The target is a KTSC domain-containing protein: MNLKPVSSSRMNAVGWENNTMFIKFKDGSVYAYMNVSESHYIDFINSPSLGSALARFDKIHPYHRV

The starting antibody Fv, numbered sequentially along its heavy chain (HC) and light chain (LC), is: VH: QVQLQQPGAELVQPGTSVRLSCKASGYTFTNHFMHWVKQRPGQGLEWIGEIYPKDGETNYNEKFKTKATLTVDKSSSTAYMQLSSLTSEDSAVYYCTRSDIKHAVLEYWGQGTLVTVSA VL: DIQMTQSPASLSASVGETVTITCRASGNIDGSIAWYQQKQGKSPQLLVYNFKKLADGVPSRFSGSESGTQYSLKINSLQPEDFGSYYCQHSDEKTWTFGSGTKLELK

Structure prediction before any mutation:
Amino acid sequence: MNLKPVSSSRMNAVGWENNTMFIKFKDGSVYAYMNVSESHYIDFINSPSLGSALARFDKIHPYHRV
Amino acid sequence: QVQLQQPGAELVQPGTSVRLSCKASGYTFTNHFMHWVKQRPGQGLEWIGEIYPKDGETNYNEKFKTKATLTVDKSSSTAYMQLSSLTSEDSAVYYCTRSDIKHAVLEYWGQGTLVTVSA
Amino acid sequence: DIQMTQSPASLSASVGETVTITCRASGNIDGSIAWYQQKQGKSPQLLVYNFKKLADGVPSRFSGSESGTQYSLKINSLQPEDFGSYYCQHSDEKTWTFGSGTKLELK
């Protein structure tokens, strides 16, 4: 899975595959967000603030550290 | 385990500068933002700013942009905050604190340095 | 900039009472809300993150909630160790804003 670099104070890269969004944070940790449709992923990466988008995703989607 | 060590107190003269230190251990220093927080006696918490030790990138509360300067020494895993042109308004406890990057919260705190500015 | 108006500024209560502390944001939140406890003479400690999730080791008598732009910390059945100061905090990627604080004192 290829993670794309992003501009964020907290996140280095984000990717999506098979209804799962992956985020690599600046501390090197990787989290998988479950049940993320491609349209929801596109909305996430196009958000003007990835930090704010992540706060919303944390409320909606189950996630775990990989 | 994560530890942030700060000196207990600094007694300083008005009009001078002071540099406060925060020595980190128990984690990869360069991978986490370090934050500084001010608390005047009997008052609440004020966020001063943050620094990313890997590249020295800083972000300040506008109120503190001309008062505080954040730096790091990566080789000693130490964060610094310099306070300039000290007045009685700067007498406070100053905490260093490391954020949890996933949840954007201040999870680990030093014990604070009490700065007293007196004539 | 989002301002966090915390109320009440002080609160007196007895052991065993249930109390609620409130923060109201000045506008729509573009980040997350956390709650911190600070006992006298000590560093702040994280209680609640991401609006309502309890930090490790925090007793279940603490709970966070949200309604619109209002965010609350509820403490059921106060214990002697719960007295101290409480702060809400909003954070987005660029700014970290604390509420003014609530001092919870033994009646």

All structures and binding effects described here are computational predictions, not measurements.

Following HC I101L and LC S32V, the antibody is predicted to bind about as strongly as before. In CDR-H3, leucine keeps isoleucine's backbone hydrogen bond to target R10 and its contacts with R10, K26 and D27, but loses F25. The LC valine rests against target A55, which serine only grazes. These small changes may cancel, or neither may matter. The starting design stays.

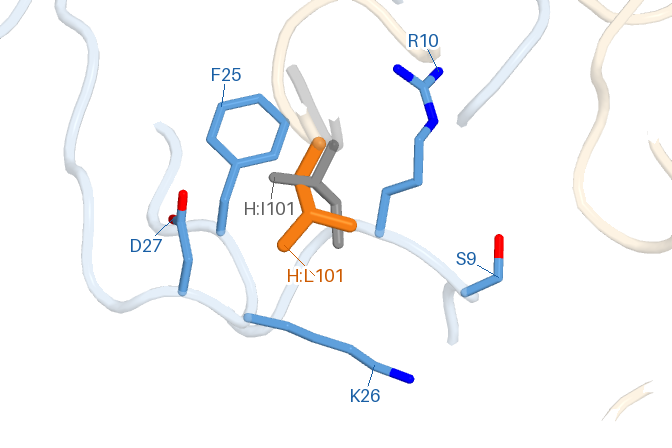
HC I101L is shown near target R10, F25, K26 and D27, with the old side chain gray, the new one orange and target residues blue. Only one of the repeated predictions is pictured each time, with dashes for its possible hydrogen bonds; some don't hold up in repeat predictions, and the text doesn't count them.

Consider next HC F33L with LC D30L: predicted binding worsens. LC position 30 still bonds to target S52 through its backbone, and the smaller HC residue loses only a faint contact with target K26. Elsewhere, HC H103 loses its hydrogen bond to target Y63, which may matter more than either local change. Neither replacement is kept.

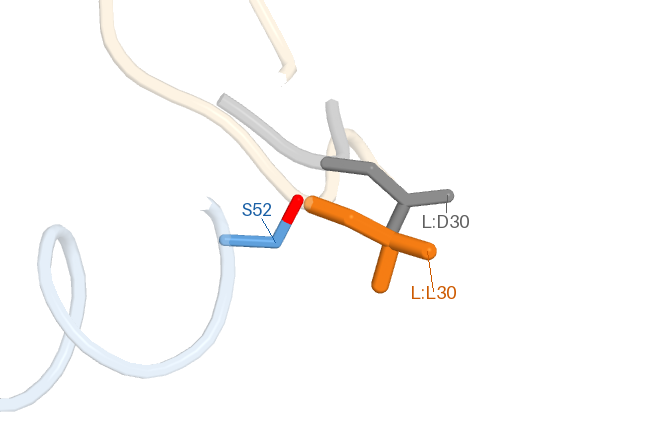
LC D30L is shown beside target S52.

When HC N31R and LC K53R are introduced into the best design so far, computed binding holds steady. The HC arginine adds a hydrogen bond to the backbone of target D27. The LC arginine preserves the hydrogen bond to target Y63 and also lies against that residue. However, HC I101 loses contact with target F25, perhaps offsetting these gains. We keep the starting design.

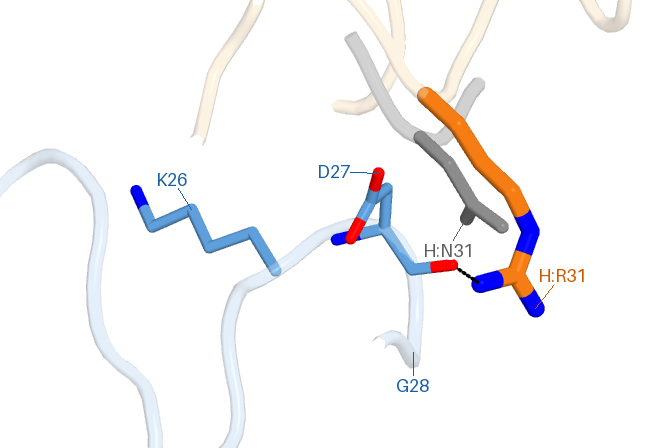
HC N31R is shown with target K26, D27 and G28.

When HC N31K and LC D30Q are introduced, the modelled complex is tighter. Lysine touches target D27 much as asparagine does. Glutamine retains the backbone hydrogen bond to target S52 and now also packs against it, while HC A104 eases away from target R10. The closer fit at S52 could help, as could a positive charge near acidic D27, but we cannot separate the two. This mutant becomes the best design so far.

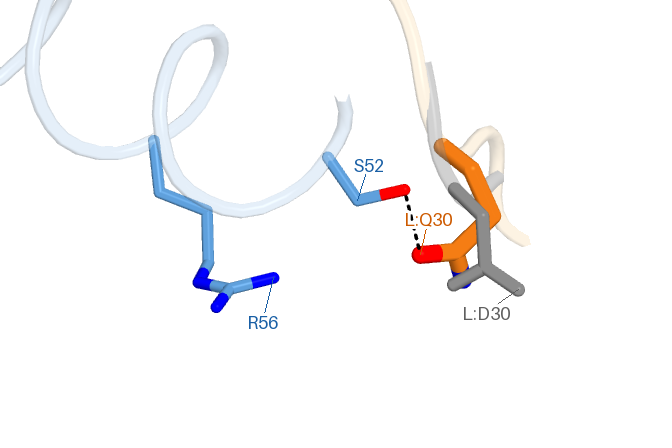
LC D30Q is shown with target S52 and R56.

Here is how the mutant with HC H103V and HC A104F fares: it is predicted to bind worse. Valine cannot make histidine's hydrogen bond to target Y63. Phenylalanine reaches target R10, G51 and A55, and salt bridges form elsewhere, but the backbone hydrogen bonds from HC K102 to target R10 and from LC Q30 to target S52 disappear. The added bulk apparently fails to repay the lost bonds, and the mutant is dropped.

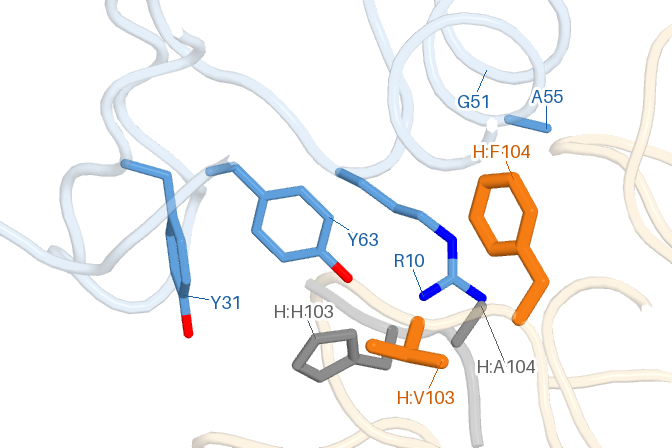
HC A104F and H103V are shown among target R10, Y31, G51, A55 and Y63.

The binder bearing HC H103I and LC N50Y is expected to engage the target less tightly than the best design so far. Both original residues hydrogen-bond to target Y63, and neither replacement does. Tyrosine instead contacts target A55 and bonds to D58. LC K53 also loses its bond to target Y63, suggesting that stripping this residue of polar partners is costly. We set the pair aside.

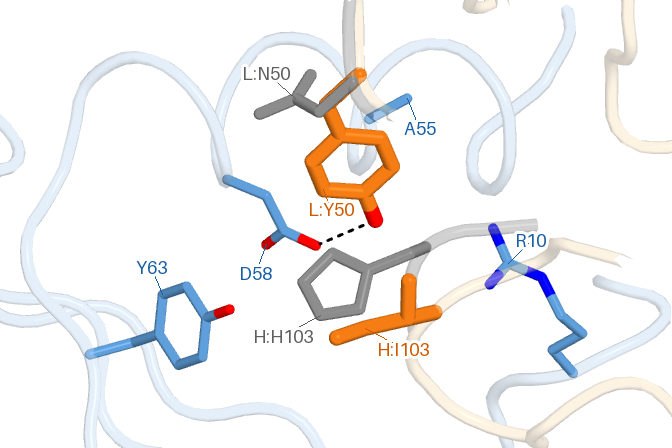
LC N50Y and HC H103I are shown with target R10, A55, D58 and Y63, the old binder superimposed on the new pose.

Following HC K31R, HC K102R and LC F51W, predicted binding is weaker. Each replacement preserves its predecessor's contacts: HC R31 with target D27, LC W51 with target K59, and HC R102 with target R10, F25, Y31, Y33, D58 and Y63. Only the backbone hydrogen bond from LC Q30 to target S52 is lost, so the contacts explain little. None is retained.

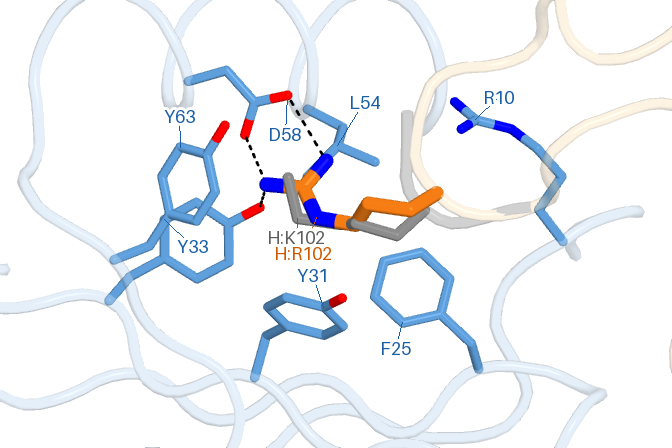
HC K102R is shown among target R10, F25, Y31, Y33, D58 and Y63.

For HC Y52Q with LC K53M, the computed consequence is worse binding. The CDR-H2 tyrosine lies against target K26 and hydrogen-bonds to its backbone, whereas glutamine finds no lasting contact. Methionine resembles lysine in shape but lacks the amino group that bonds to target Y63. Either loss could explain the decline, and both original residues stay.

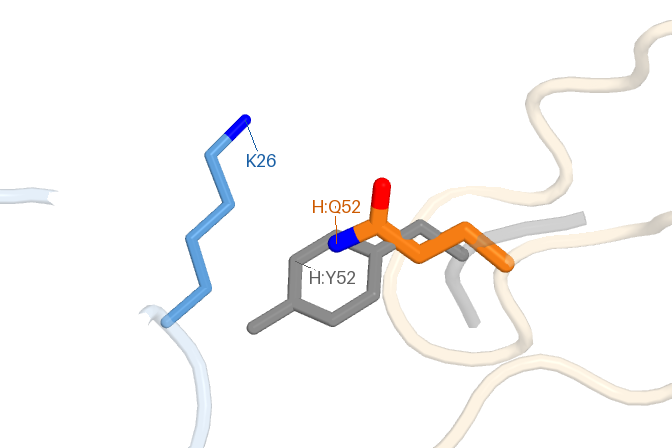
HC Y52Q is shown beside target K26.

When HC F33L and LC N50W enter the best design so far, predicted binding declines sharply. Beforehand, phenylalanine contacts target K26 and asparagine hydrogen-bonds to target Y63. The mutant cannot be placed reliably on the target, so its contacts are unknown, and crowding by tryptophan is only a conjecture. It is discarded.

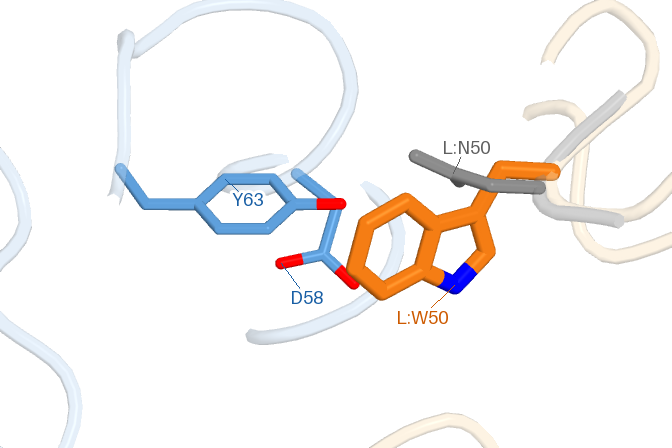
LC N50W is shown near target D58 and Y63, with the mutant superimposed on the earlier design's pose.

With HC H103M and LC K53M, the modelled complex is weaker. Both hydrogen bonds from these positions to target Y63 vanish. The HC methionine still touches that tyrosine, while the LC methionine has no stable partner. Nonpolar contact seems a poor substitute for hydrogen bonding here, and neither replacement is carried forward.

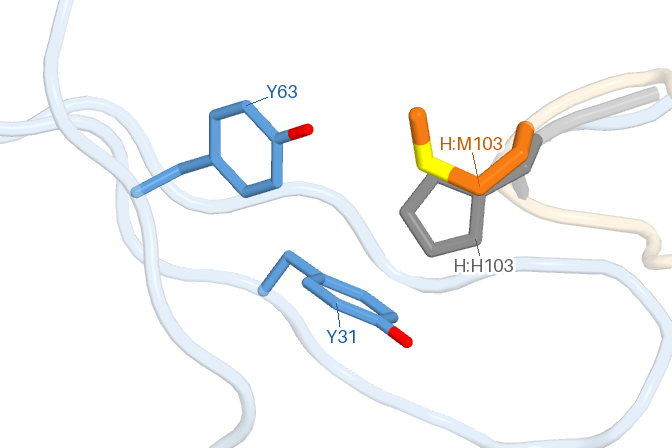
HC H103M is shown with target Y31 and Y63.

Now take the mutant with HC K102T, HC A104L and LC K53R: it is predicted to bind worse. HC K102 runs past target F25, Y31 and Y63, hydrogen-bonds to Y33 and forms a salt bridge with D58. Short, uncharged threonine keeps only F25 and Y31. Leucine meets target R10 and arginine bonds to the backbone of target D58, while the whole binder shifts. Losing lysine's reach and charge is a plausible cause, though not an isolated one. The mutant is dropped.

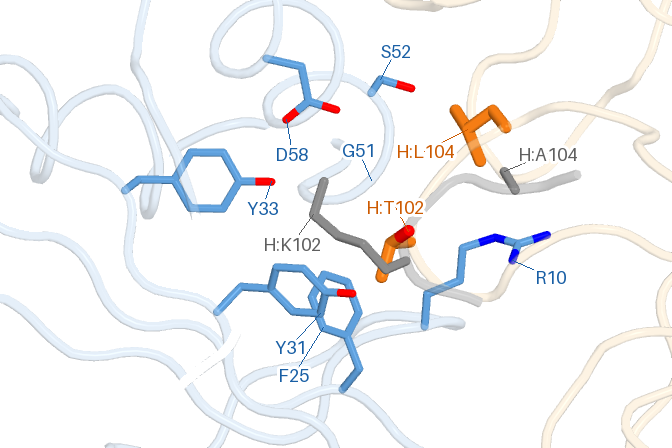
HC K102T and A104L are shown with target R10, F25, Y31, Y33 and D58.

The binder bearing HC F33T, HC Y52N and LC E93M is expected to hold the target far less tightly than the best design so far. The replacements remove both aromatic rings that contact target K26, along with the CDR-L3 glutamate that hydrogen-bonds to target S8 and S9. No trustworthy arrangement of the complex emerges, so we cannot say which loss matters most. None is kept.

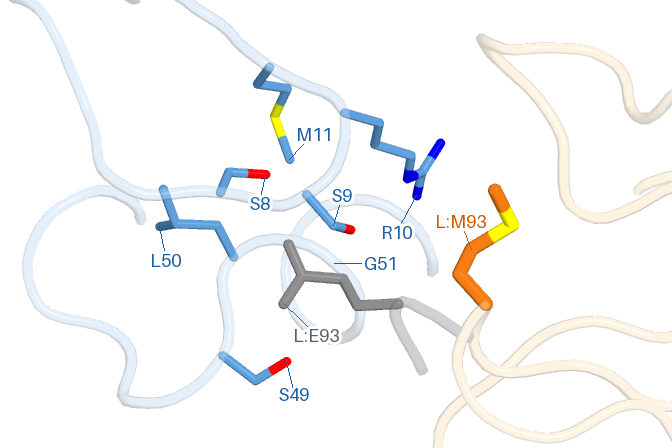
LC E93M is shown near target S8, S9, R10 and G51.

Following LC Q30D, S32E and E93D, the antibody is predicted to bind more strongly. The restored LC D30 keeps the contacts with target S52 and adds a salt bridge to R56. LC E32 only brushes target A55, while the shorter LC D93 still bonds to target S8 and S9. Elsewhere, LC N50 and F51 engage target A55, and HC E57 pairs with target K26. The starting design has LC D30 without that R56 bridge, so its value probably depends on its neighbours. All three replacements are carried forward.

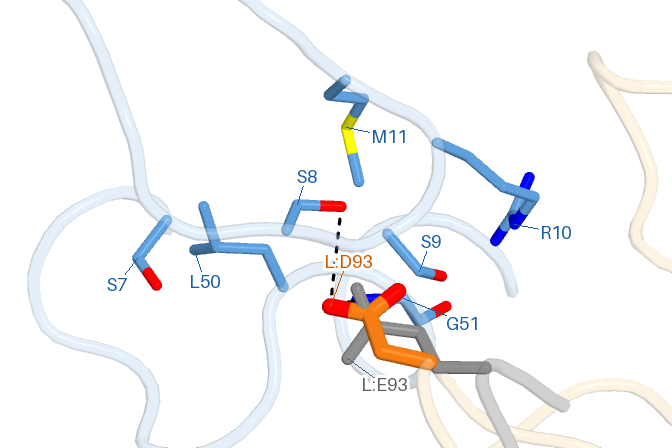
LC E93D is shown near target S8, S9, R10 and G51.

Turning to HC E57P with HC D100P, we find that computed binding improves. HC P57 gives up the salt bridge to target K26, and HC P100 only skims target R10. HC F33 gains contact with target R10, while LC D93 loses its bonds to target S8 and S9. The contacts do not readily explain the gain; proline may stiffen the loops in a useful shape. This mutant becomes the best design so far.

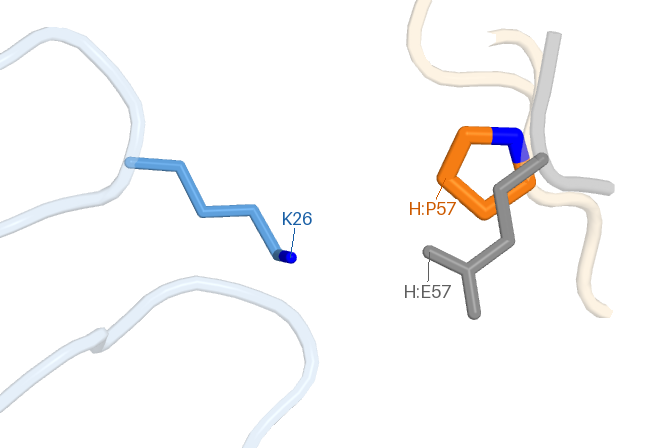
HC E57P is shown beside target K26.

When HC K54G, HC A104E and LC N50Y are added to that design, predicted binding falls steeply. HC position 54 has no steady contact either way, and the glutamate gains a salt bridge with target R10. Tyrosine, however, forfeits asparagine's hydrogen bonds to the backbone of target A55 and K59. The bonds from HC H103 to target Y63 and LC D30 to target S52 also break, and these losses seem to outweigh the new charge pair. The mutant is discarded.

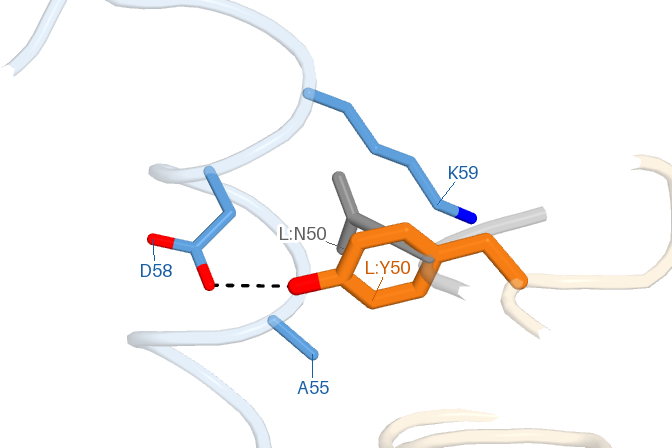
LC N50Y is shown with target A55, D58 and K59.

When LC D30Q, G31N and F51N are introduced, the modelled complex is much weaker. Glutamine trades the salt bridge with target R56 for a hydrogen bond and lets go of target S52, which LC N31 now bonds to. LC N51 scarcely reaches target K59, where phenylalanine packs, and HC H103 loses its bond to target Y63. Notice that D30Q also belongs to an earlier improved mutant, so context probably matters. None of these is kept.

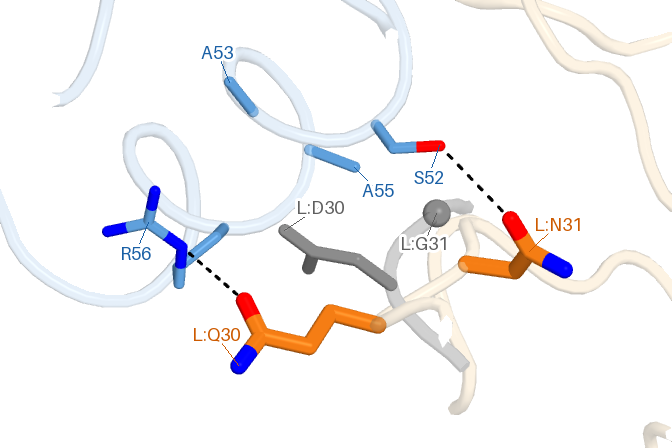
LC D30Q and G31N are shown with target S52, A53, A55 and R56.

As for the mutant with LC G31K and LC N50D, it is predicted to bind far worse. Both new side chains contact target K59, which forms salt bridges with LC D50 and E32. Meanwhile, asparagine's bonds to the target backbone vanish, LC D30 leaves target S52 for K59, and HC H103 loses its bond to target Y63. The light chain appears to regroup around K59 at the expense of better contacts. We discard the pair.

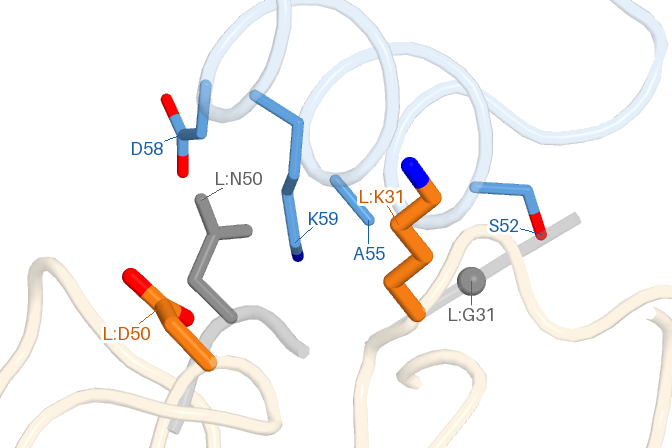
LC N50D and G31K are shown with target S52, A55, D58 and K59.

The best design overall carries HC N31K, E57P and D100P with LC S32E and E93D. Its interface is modelled confidently, and it is predicted to bind far better than the starting design: VH: QVQLQQPGAELVQPGTSVRLSCKASGYTFTKHFMHWVKQRPGQGLEWIGEIYPKDGPTNYNEKFKTKATLTVDKSSSTAYMQLSSLTSEDSAVYYCTRSPIKHAVLEYWGQGTLVTVSA VL: DIQMTQSPASLSASVGETVTITCRASGNIDGEIAWYQQKQGKSPQLLVYNFKKLADGVPSRFSGSESGTQYSLKINSLQPEDFGSYYCQHSDDKTWTFGSGTKLELK

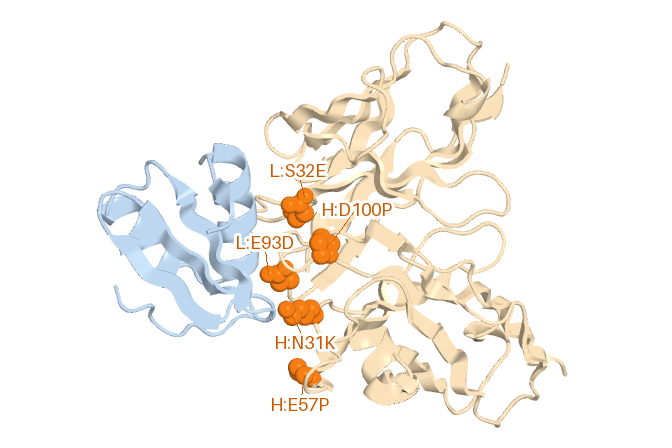
The final complex is shown with the target pale blue, the binder pale orange and side chains that differ from the start as orange spheres.

What does this target want from a binder? Since every mutant combines replacements, each preference is an inference. The predictions favor a CDR-H3 in which HC I101 and K102 make backbone hydrogen bonds to target R10, with the lysine reaching among the target's aromatic residues to D58. Leucine appears tolerated at HC 101. Target Y63 favors hydrogen-bonding partners: histidine at HC 103 and lysine or arginine at LC 53. Every mutant that loses the histidine's bond fares worse.

Around this core, the predictions favor aromatic HC F33 and Y52 against target K26, HC K31 beside target D27, and LC F51 against target K59, which also pairs with LC E66. Acidic LC D30 and D93 suit target R56 and R10 respectively, while small, neutral LC N50 suits the backbone of the target helix. Prolines fit at HC 57 and 100. The models argue against nonpolar replacements at HC 103, aromatic or acidic ones at LC 50, and enlarging HC A104 or LC G31. They also caution against gaining a salt bridge or extra packing at the cost of the hydrogen bonds to target Y63 and S52.